# Side-chain variation at the interface of a minibinder and an archaeal PIN domain

The surface covered by the binder belonged to a PIN domain-containing protein from Archaea. It spanned several helices, strands and adjoining loops, presenting aliphatic and aromatic side chains alongside charged residues and accessible backbone groups.

Target sequence: MTPELLYKRQKWVEPYRFLEKVKSGNIRGYVLQFAVHGISAILARPDLVEAFLSEIATWRGLEIVKSNMEEEIEAARAAAKVGLDFDDGLHYYYAKKLGVPIVSFDKDFDKTDLKRLEPGEVVGG

The binder was a 64-residue minibinder with four helices and a short C-terminal strand.

Starting sequence: QKRLSKKQIRELKRRFKKQYGKHPNILKQLEEEIDKGEITEEEYENGSYILKIMPNAAQLLIFR

The predicted pose of the binder on its target:
Amino acid sequence: MTPELLYKRQKWVEPYRFLEKVKSGNIRGYVLQFAVHGISAILARPDLVEAFLSEIATWRGLEIVKSNMEEEIEAARAAAKVGLDFDDGLHYYYAKKLGVPIVSFDKDFDKTDLKRLEPGEVVGG
Amino acid sequence: QKRLSKKQIRELKRRFKKQYGKHPNILKQLEEEIDKGEITEEEYENGSYILKIMPNAAQLLIFR
Repeated sequence: MTPELLYKRQKWVEPYRFLEKVKSGNIRGYVLQFAVHGISAILARPDLVEAFLSEIATWRGLEIVKSNMEEEIEAARAAAKVGLDFDDGLHYYYAKKLGVPIVSFDKDFDKTDLKRLEPGEVVGG
Repeated sequence: QKRLSKKQIRELKRRFKKQYGKHPNILKQLEEEIDKGEITEEEYENGSYILKIMPNAAQLLIFR
């Protein structure tokens, strides 16, 4: 195996292994429904969204978290207090409520008391 | 496998910016992923490219 091929496999495999672990149930996690809607907006076409949602619905380790209005009001208050926008505030609120770290490249969480991991850190552990 | 055109790349980046424009570190990671040139026209047409971007786009709350 050439050095170039080995390097490429390591770089591309780590994020894919993260998703495979969630899909199989070896890692259990939560994703907010509005975040799923944001990803679906990238697909743009309803038929592609149907395929995507149908796929992730089979993932044993993924739980989709729905919010309610009372919790969103509380999340907005928390966001204002720690200096996050509302979308990050929702993630912050539910991560704190569930007692779990966030897996994200968004360094804005580092100013808060929330633990942030990148995908590569999750598969390493 | 035929890679995305410059027009398709610009359109995909426009969608990323619309959804993640307030999240510059996430947007940066997503744009770097598309700029790798690994997305094929087939993956774009059938939507499977979404799995290549999920690790950079999904903000998961991991139970460990």

Every structure and outcome described here reflects a computational prediction of the interface, and none was measured in a laboratory. Each variant was compared with its parent sequence, meaning the best design available at that point, and all mutations were made in the binder.

## The helices facing target Ile42 and Trp12

The first variant combined R15Q and E45F. Binder Arg15, in helix 1, lay against target Ile42 and hydrogen-bonded to the backbone of Ile42 and Leu43, while binder Glu45, in helix 3, formed a salt bridge with target Arg45. Once both mutations were in the sequence, predicted affinity was lower. The variant could not be placed on the target with confidence. Disruption of either polar interaction may have been responsible, and the two effects could not be separated.

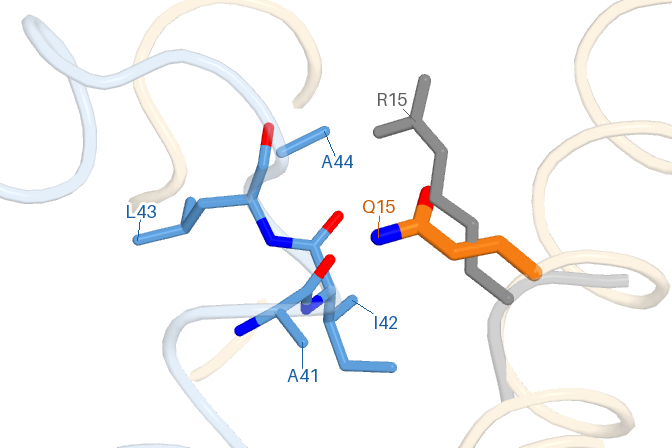
R15Q laid onto the parent pose near target Ala41, Ile42, Leu43 and Ala44, with the old side chain in gray, the new one in orange and target residues in blue. Dashes in these pictures mark polar contacts in a single prediction; the description keeps to bonds found in a majority of the models.

In helix 2, binder Glu33 rested against target Trp12. Here it was E33L that was evaluated, and the result was predicted to be a looser binder than the parent sequence. No reliable binding geometry emerged. Leucine is ordinarily a reasonable partner for an indole ring, so the original contact did not explain the result.

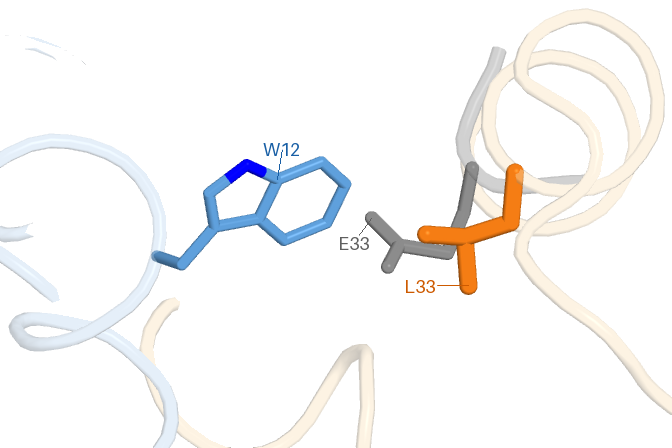
E33L superimposed on the parent pose, beside target Trp12.

L12R replaced a helix 1 leucine that only grazed target Ile42. With the parent sequence as the point of comparison, the computed binding outcome was a loss. The position of the variant on the target was uncertain. Since the leucine had contributed little direct contact, the arginine may have disturbed the packing of the binder itself or brought charge too close to a nonpolar patch.

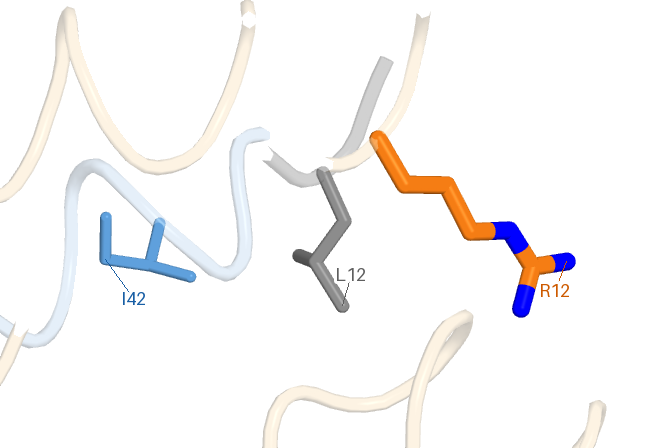
L12R overlaid on the parent pose, with target Ile42.

R15E reversed the charge of the arginine that had bonded to the backbone of target Ile42 and Leu43. Judged against the parent sequence, this variant's modelled hold on the target was looser, and no dependable pose was obtained. Those target residues lay at the end of a helix, where exposed carbonyl groups tend to favor a positively charged hydrogen-bond donor. Glutamate cannot fill that role, and the glutamine tried earlier lacked the charge.

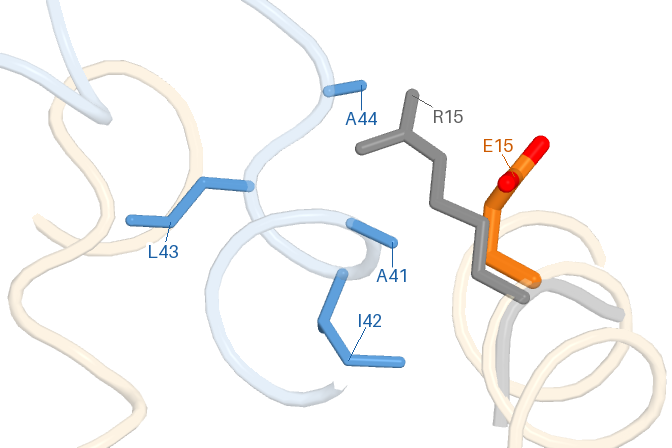
R15E laid onto the parent pose, next to target Ala41, Ile42, Leu43 and Ala44.

K36S shortened a helix 2 lysine that made only marginal contact with target Trp12. When it was assessed, the computed verdict was a large gain. The serine likewise did little more than brush Trp12, but helix 4 acquired contacts: binder Lys52 with target Tyr16, Ile53 with target Ile42, and Met54 with target Ile56. The salt bridge from binder Glu45 to target Arg45 disappeared. The local contact did not account for the improvement, although removing a long, charged side chain may have let the binder settle differently. K36S was carried forward.

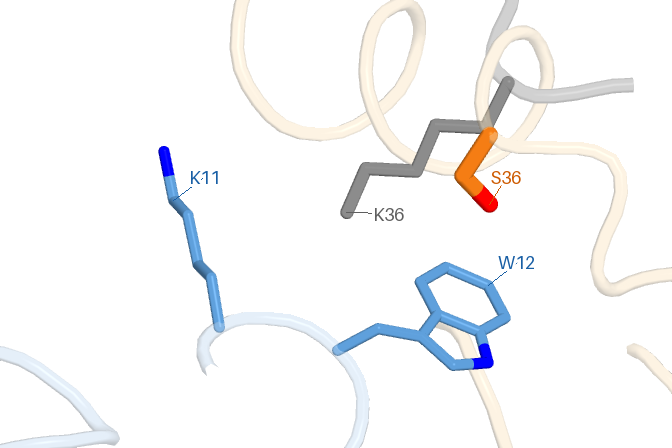
K36S beside target Lys11 and Trp12.

## Helix 4 and the surrounding contacts

The next variant paired K52M with I62E. Binder Lys52 lay against target Tyr16, while Ile62, in the binder's strand, sat among target Phe18, Ile27, Val103 and Val122 and shared a backbone hydrogen bond with target Pro101. For this pair, the predicted binding verdict was strongly unfavorable. The complex could not be modelled with confidence. Placing a carboxylate in a hydrophobic pocket seemed the likelier cause, though neither mutation was examined alone.

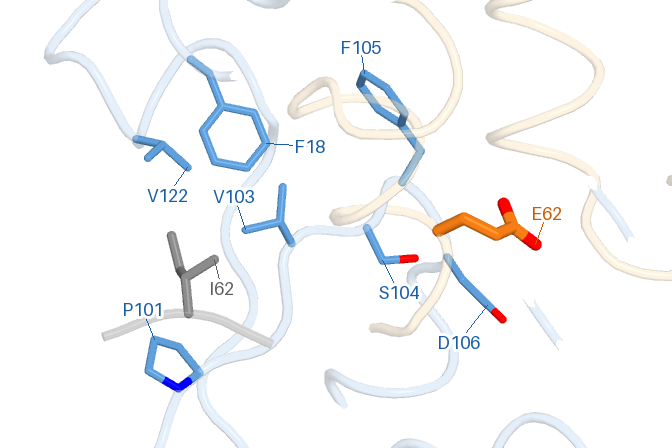
I62E superimposed on the parent pose, among target residues including Phe18, Pro101, Val103 and Val122.

K52I and I53L altered adjacent helix 4 residues that touched target Tyr16 and Ile42, respectively. With both in the sequence, expected affinity was lower. Binder Ile52 only skimmed target Arg9, and Leu53 had no consistent partner. Binder Gln29, Glu33 and Asn56 gained contacts with target Trp12, but Met54 lost target Ile56 and Gln59 lost its hydrogen bond to target Ser104. The new interactions around the tryptophan apparently did not compensate for those given up.

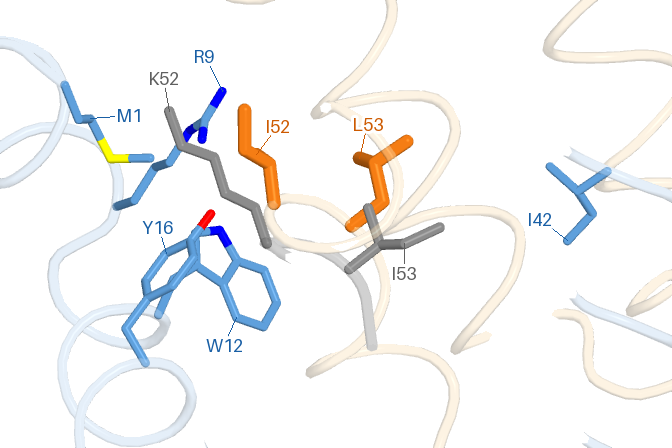
K52I and I53L with target Met1, Arg9, Trp12, Tyr16 and Ile42.

Binder Ser36 lay at the fringe of target Trp12. When S36D was evaluated, the resulting design was predicted to bind far more loosely than the parent sequence. The aspartate made glancing contact with target Lys8 and Trp12. Binder Met54 gained target Ile39, while Ile53 lost target Ile42 and Gln59 lost target Ile102. Both lysine and aspartate had now fared much worse than serine, suggesting that this position suited a small, neutral residue better than a charge of either sign.

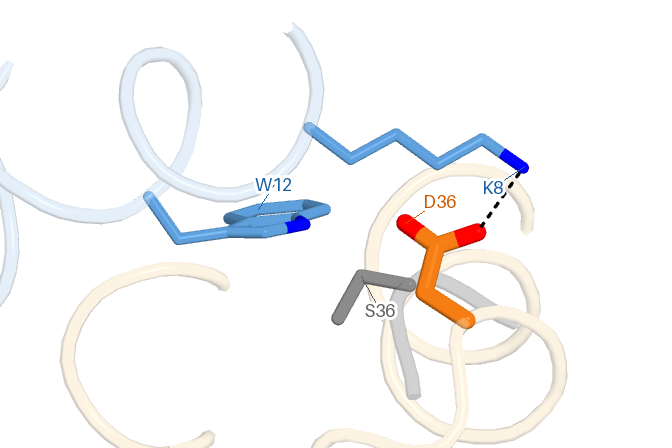
S36D near target Lys8 and Trp12.

F16N exchanged a helix 1 phenylalanine, which leaned on target Ile42, for a small amide. Relative to the parent sequence, the modelled binding outcome was a large loss. No trustworthy arrangement of the two chains was found. Asparagine was probably too polar to cover the isoleucine, and it is also a poor helix former.

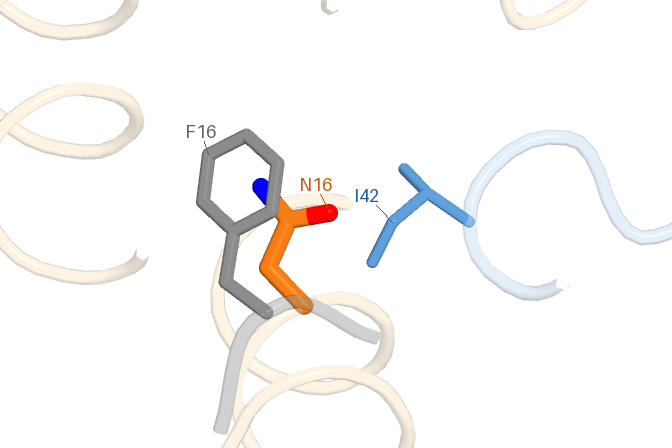
F16N overlaid on the parent pose, beside target Ile42.

## The C-terminal loop and strand

I53V and L60S were introduced together. Binder Ile53 touched target Ile42, and Leu60, in the loop before the strand, lay against target Phe18 and Val31 while bonding through its backbone to target Val103. Compared with that of the parent sequence, the variant's predicted hold was looser. Val53 kept no stable contact, and Ser60 only brushed target Tyr30, Ile102 and Val103. Binder Lys52 and Ile62 also lost target Tyr16 and Ile27, respectively. Both mutations removed nonpolar surface, so either could have contributed.

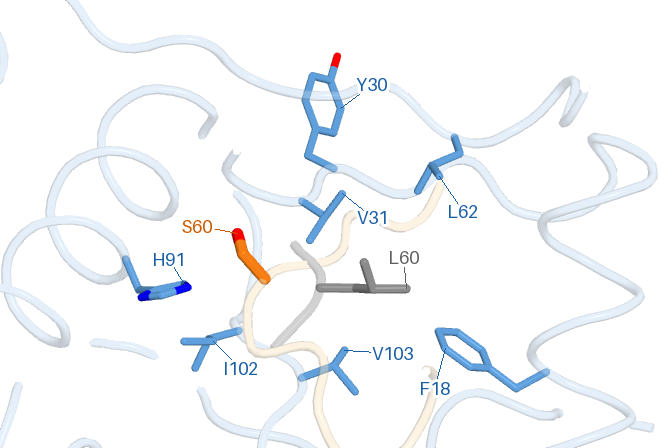
L60S among target residues including Phe18, Tyr30, Val31, Ile102 and Val103.

L61R changed a strand leucine that nestled against target Tyr94, Ala95 and Ile102 and paired its backbone with target Tyr30. On assessment, the computed verdict was a large loss. The arginine instead lay against target His91 and hydrogen-bonded to it. Binder Ile62 lost its backbone bond to target Pro101, and Ile53 lost contact with target Ile42. The charged group presumably could not occupy the leucine's nonpolar site, and its relocation appeared to unsettle the strand pairing.

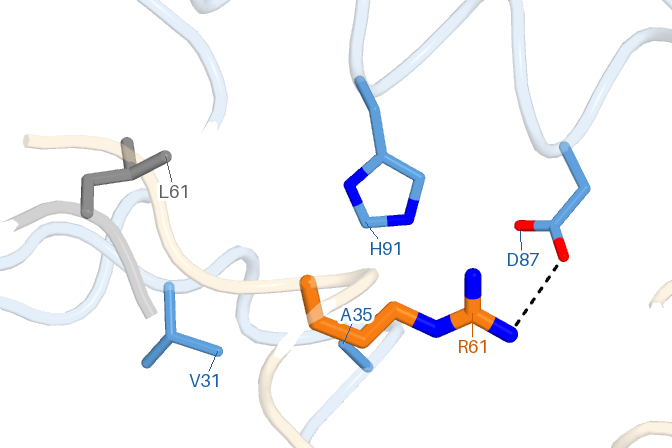
L61R, with the parent binder laid onto the new pose, near target Val31, Ala35, Asp87 and His91.

L60N and I62V modified the two binder residues that shared target Phe18, with Leu60 also touching target Val31 and Ile62 reaching target Ile27, Val103 and Val122. Taken together, the mutations received an unfavorable verdict on predicted binding. The strand slipped by one residue: Leu61 took over the former contacts of Leu60, Val62 paired with target Tyr30 and touched Ala95 and Val100, and Asn60 moved to target Ala35 and His91. Farther away, binder His23, Gln29 and Lys52 lost target Asp106, Phe105 and Tyr16, respectively. The shift suggested that the Phe18 pocket drew in the nearest leucine in preference to asparagine, at a cost elsewhere.

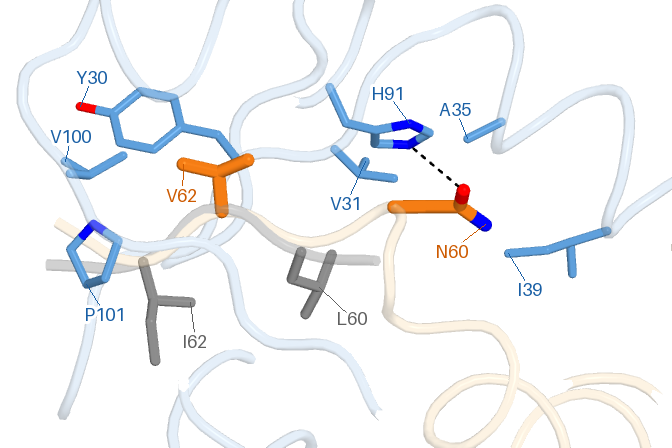
L60N and I62V with target residues including Tyr30, Val31, Ala35, His91 and Val100.

L60W enlarged the loop residue that rested on target Phe18 and Val31. Once it was in the sequence, predicted affinity was essentially unchanged. The tryptophan preserved those contacts and the backbone bond, and its ring also reached target Val22, Gly29, Leu62 and Val103. Binder Lys22 gained salt bridges with target Asp85 and Asp87, but binder Gln19, Lys52 and Gln59 lost target Ile42, Tyr16 and Ile102, respectively. The pocket seemed to accept a larger hydrophobic group without net benefit, and leucine was retained.

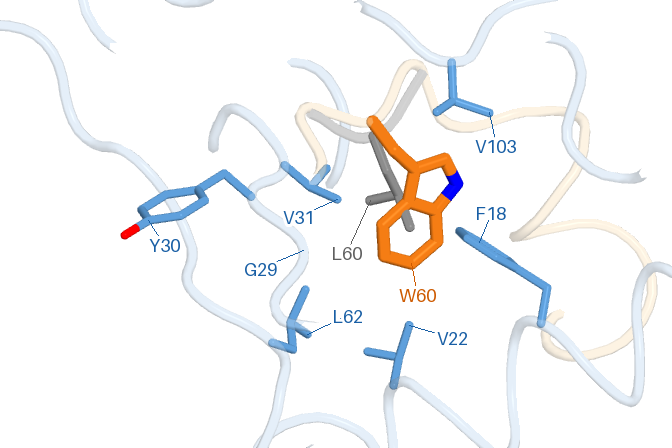
L60W among target Phe18, Val22, Gly29, Tyr30, Val31, Leu62 and Val103.

## The patches around target Phe105 and Ile42

In helix 4, binder Asn56 lay against target Phe105. The mutation evaluated here was N56Y, and it gave a design predicted to bind more tightly than the parent sequence. The tyrosine kept Phe105 and added target Pro15, while binder Leu60 gained target Val22 and Leu62. An aromatic ring probably filled the space between the phenylalanine and proline better than a short amide. N56Y joined K36S in the parent sequence.

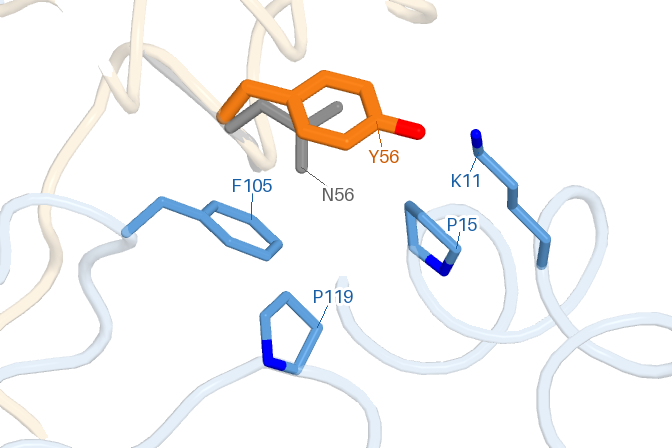
N56Y with target Lys11, Pro15, Phe105 and Pro119.

Q29N and L60I affected a helix 2 glutamine touching target Phe105 and the leucine now surrounded by target Phe18, Val22, Val31 and Leu62. Judged against the parent sequence, the modelled hold was neither appreciably firmer nor looser. Asn29 hydrogen-bonded to target Lys11, and Ile60 contacted target Phe18 and Gly29 while keeping its backbone bond. Binder Leu51 exchanged target Trp59 for Glu55, and Leu61 gained packing against target Tyr30. These exchanges may have roughly cancelled, and neither mutation was kept.

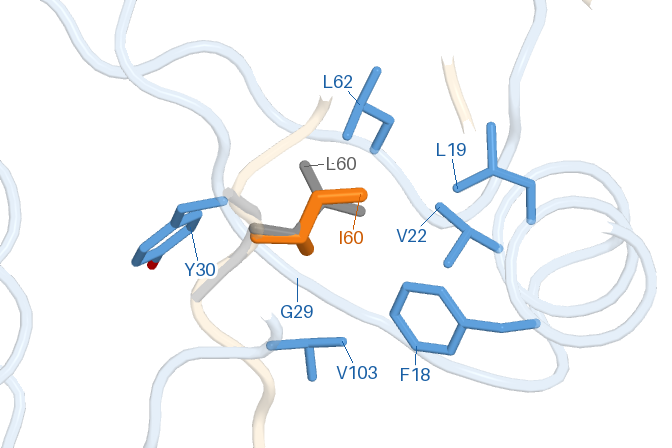
L60I among target residues including Phe18, Val22, Gly29, Leu62 and Val103.

F16V was then combined with E33L. Binder Phe16 lay on target Ile42, whereas Glu33 had no persistent target contact in this parent sequence. When the pair was assessed, the computed verdict was a gain. Val16 still touched Ile42, and both Leu33 and Tyr56 met target Trp12, although binder Gln19 lost target Ile42 and Leu60 lost target Leu62. Valine, unlike asparagine, preserved a nonpolar contact at position 16, and the leucine may have extended a hydrophobic cluster around the tryptophan. E33L alone had been unfavorable in the starting sequence, however, so its effect may have depended on context, and neither mutation could be credited individually. Both were carried forward.

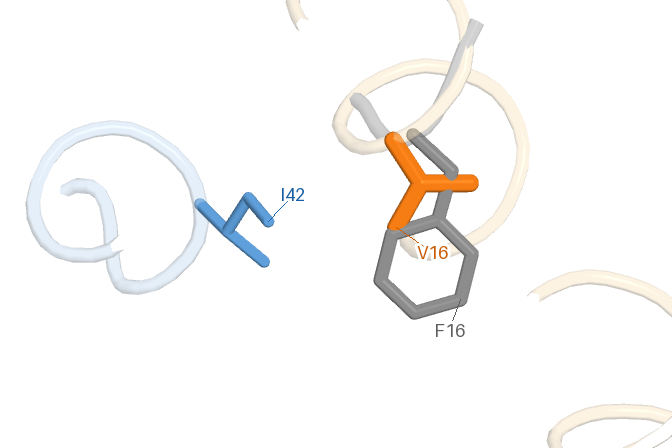
F16V beside target Ile42.

Y20F removed the hydroxyl from a helix 1 tyrosine that also rested on target Ile42. For this mutation, the predicted binding verdict was neutral. The phenylalanine made only light contact with Ile42, while binder Gln19 gained target Gly38 and Ile42. The hydroxyl appeared dispensable, perhaps because the neighboring glutamine compensated, and the parent sequence was left as it was.

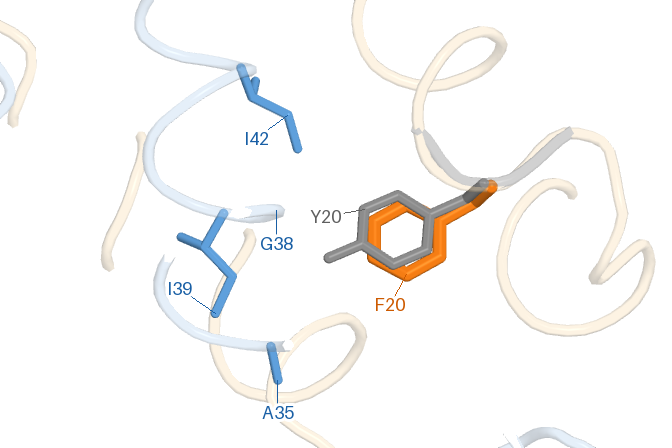
Y20F with target Ala35, Gly38, Ile39 and Ile42.

Q29E placed a negative charge on the helix 2 residue adjoining target Phe105. With it in the sequence, expected affinity remained about the same. The glutamate kept that contact and formed a salt bridge with target Lys11, whose backbone also gained a hydrogen bond from binder Tyr56. The cost of desolvating the charges may have offset their attraction. The mutation was not retained.

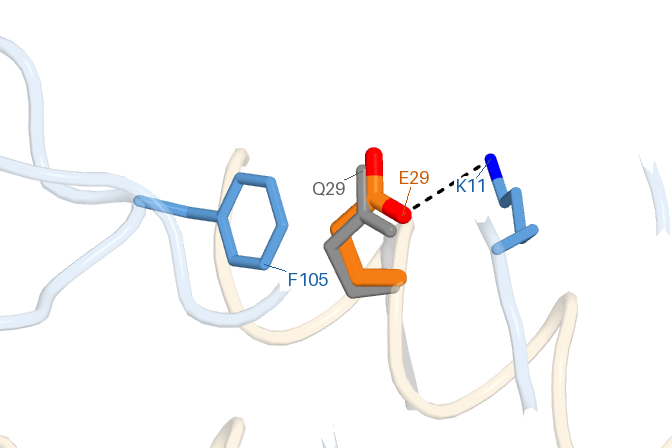
Q29E with target Lys11 and Phe105.

## The interface as a whole

The best design carried F16V, E33L, K36S and N56Y, and its predicted binding was far better than that of the starting sequence.

Final sequence: QKRLSKKQIRELKRRVKKQYGKHPNILKQLEELIDSGEITEEEYENGSYILKIMPYAAQLLIFR

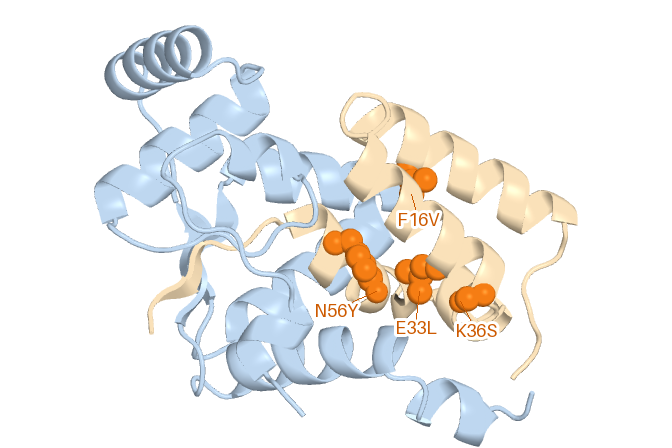
The whole final complex, with the target in pale blue, the binder in pale orange and the side chains that differ from the start as orange spheres.

The predictions favored a binder whose C-terminal segment paired with the backbone of target Arg28, Tyr30, Pro101 and Val103 and presented hydrophobic side chains at positions 60 to 62. Position 60 tolerated tryptophan and, in a paired variant, isoleucine. Binder Ile50, Leu51, Met54 and Pro55 covered the nonpolar surface around target Leu19, Phe52 and Trp59, although they were never varied. Near target Ile42, the favored designs had arginine at binder position 15 to bond with the backbone, a nonpolar residue at 16, an aromatic ring at 20 and isoleucine at 53. Around target Trp12, Pro15 and Phe105, the clearest preferences were for a small, neutral serine at binder position 36 and a tyrosine at 56.

The predictions disfavored charge at binder positions 12, 36 and 61, and probably at 62, as well as an acid at 15, asparagine at 16 and the paired variants with a small polar residue at 60. Additional salt bridges brought no evident advantage. In these models, the target was best served by intact backbone pairing and well-fitted nonpolar side chains over its hydrophobic patches.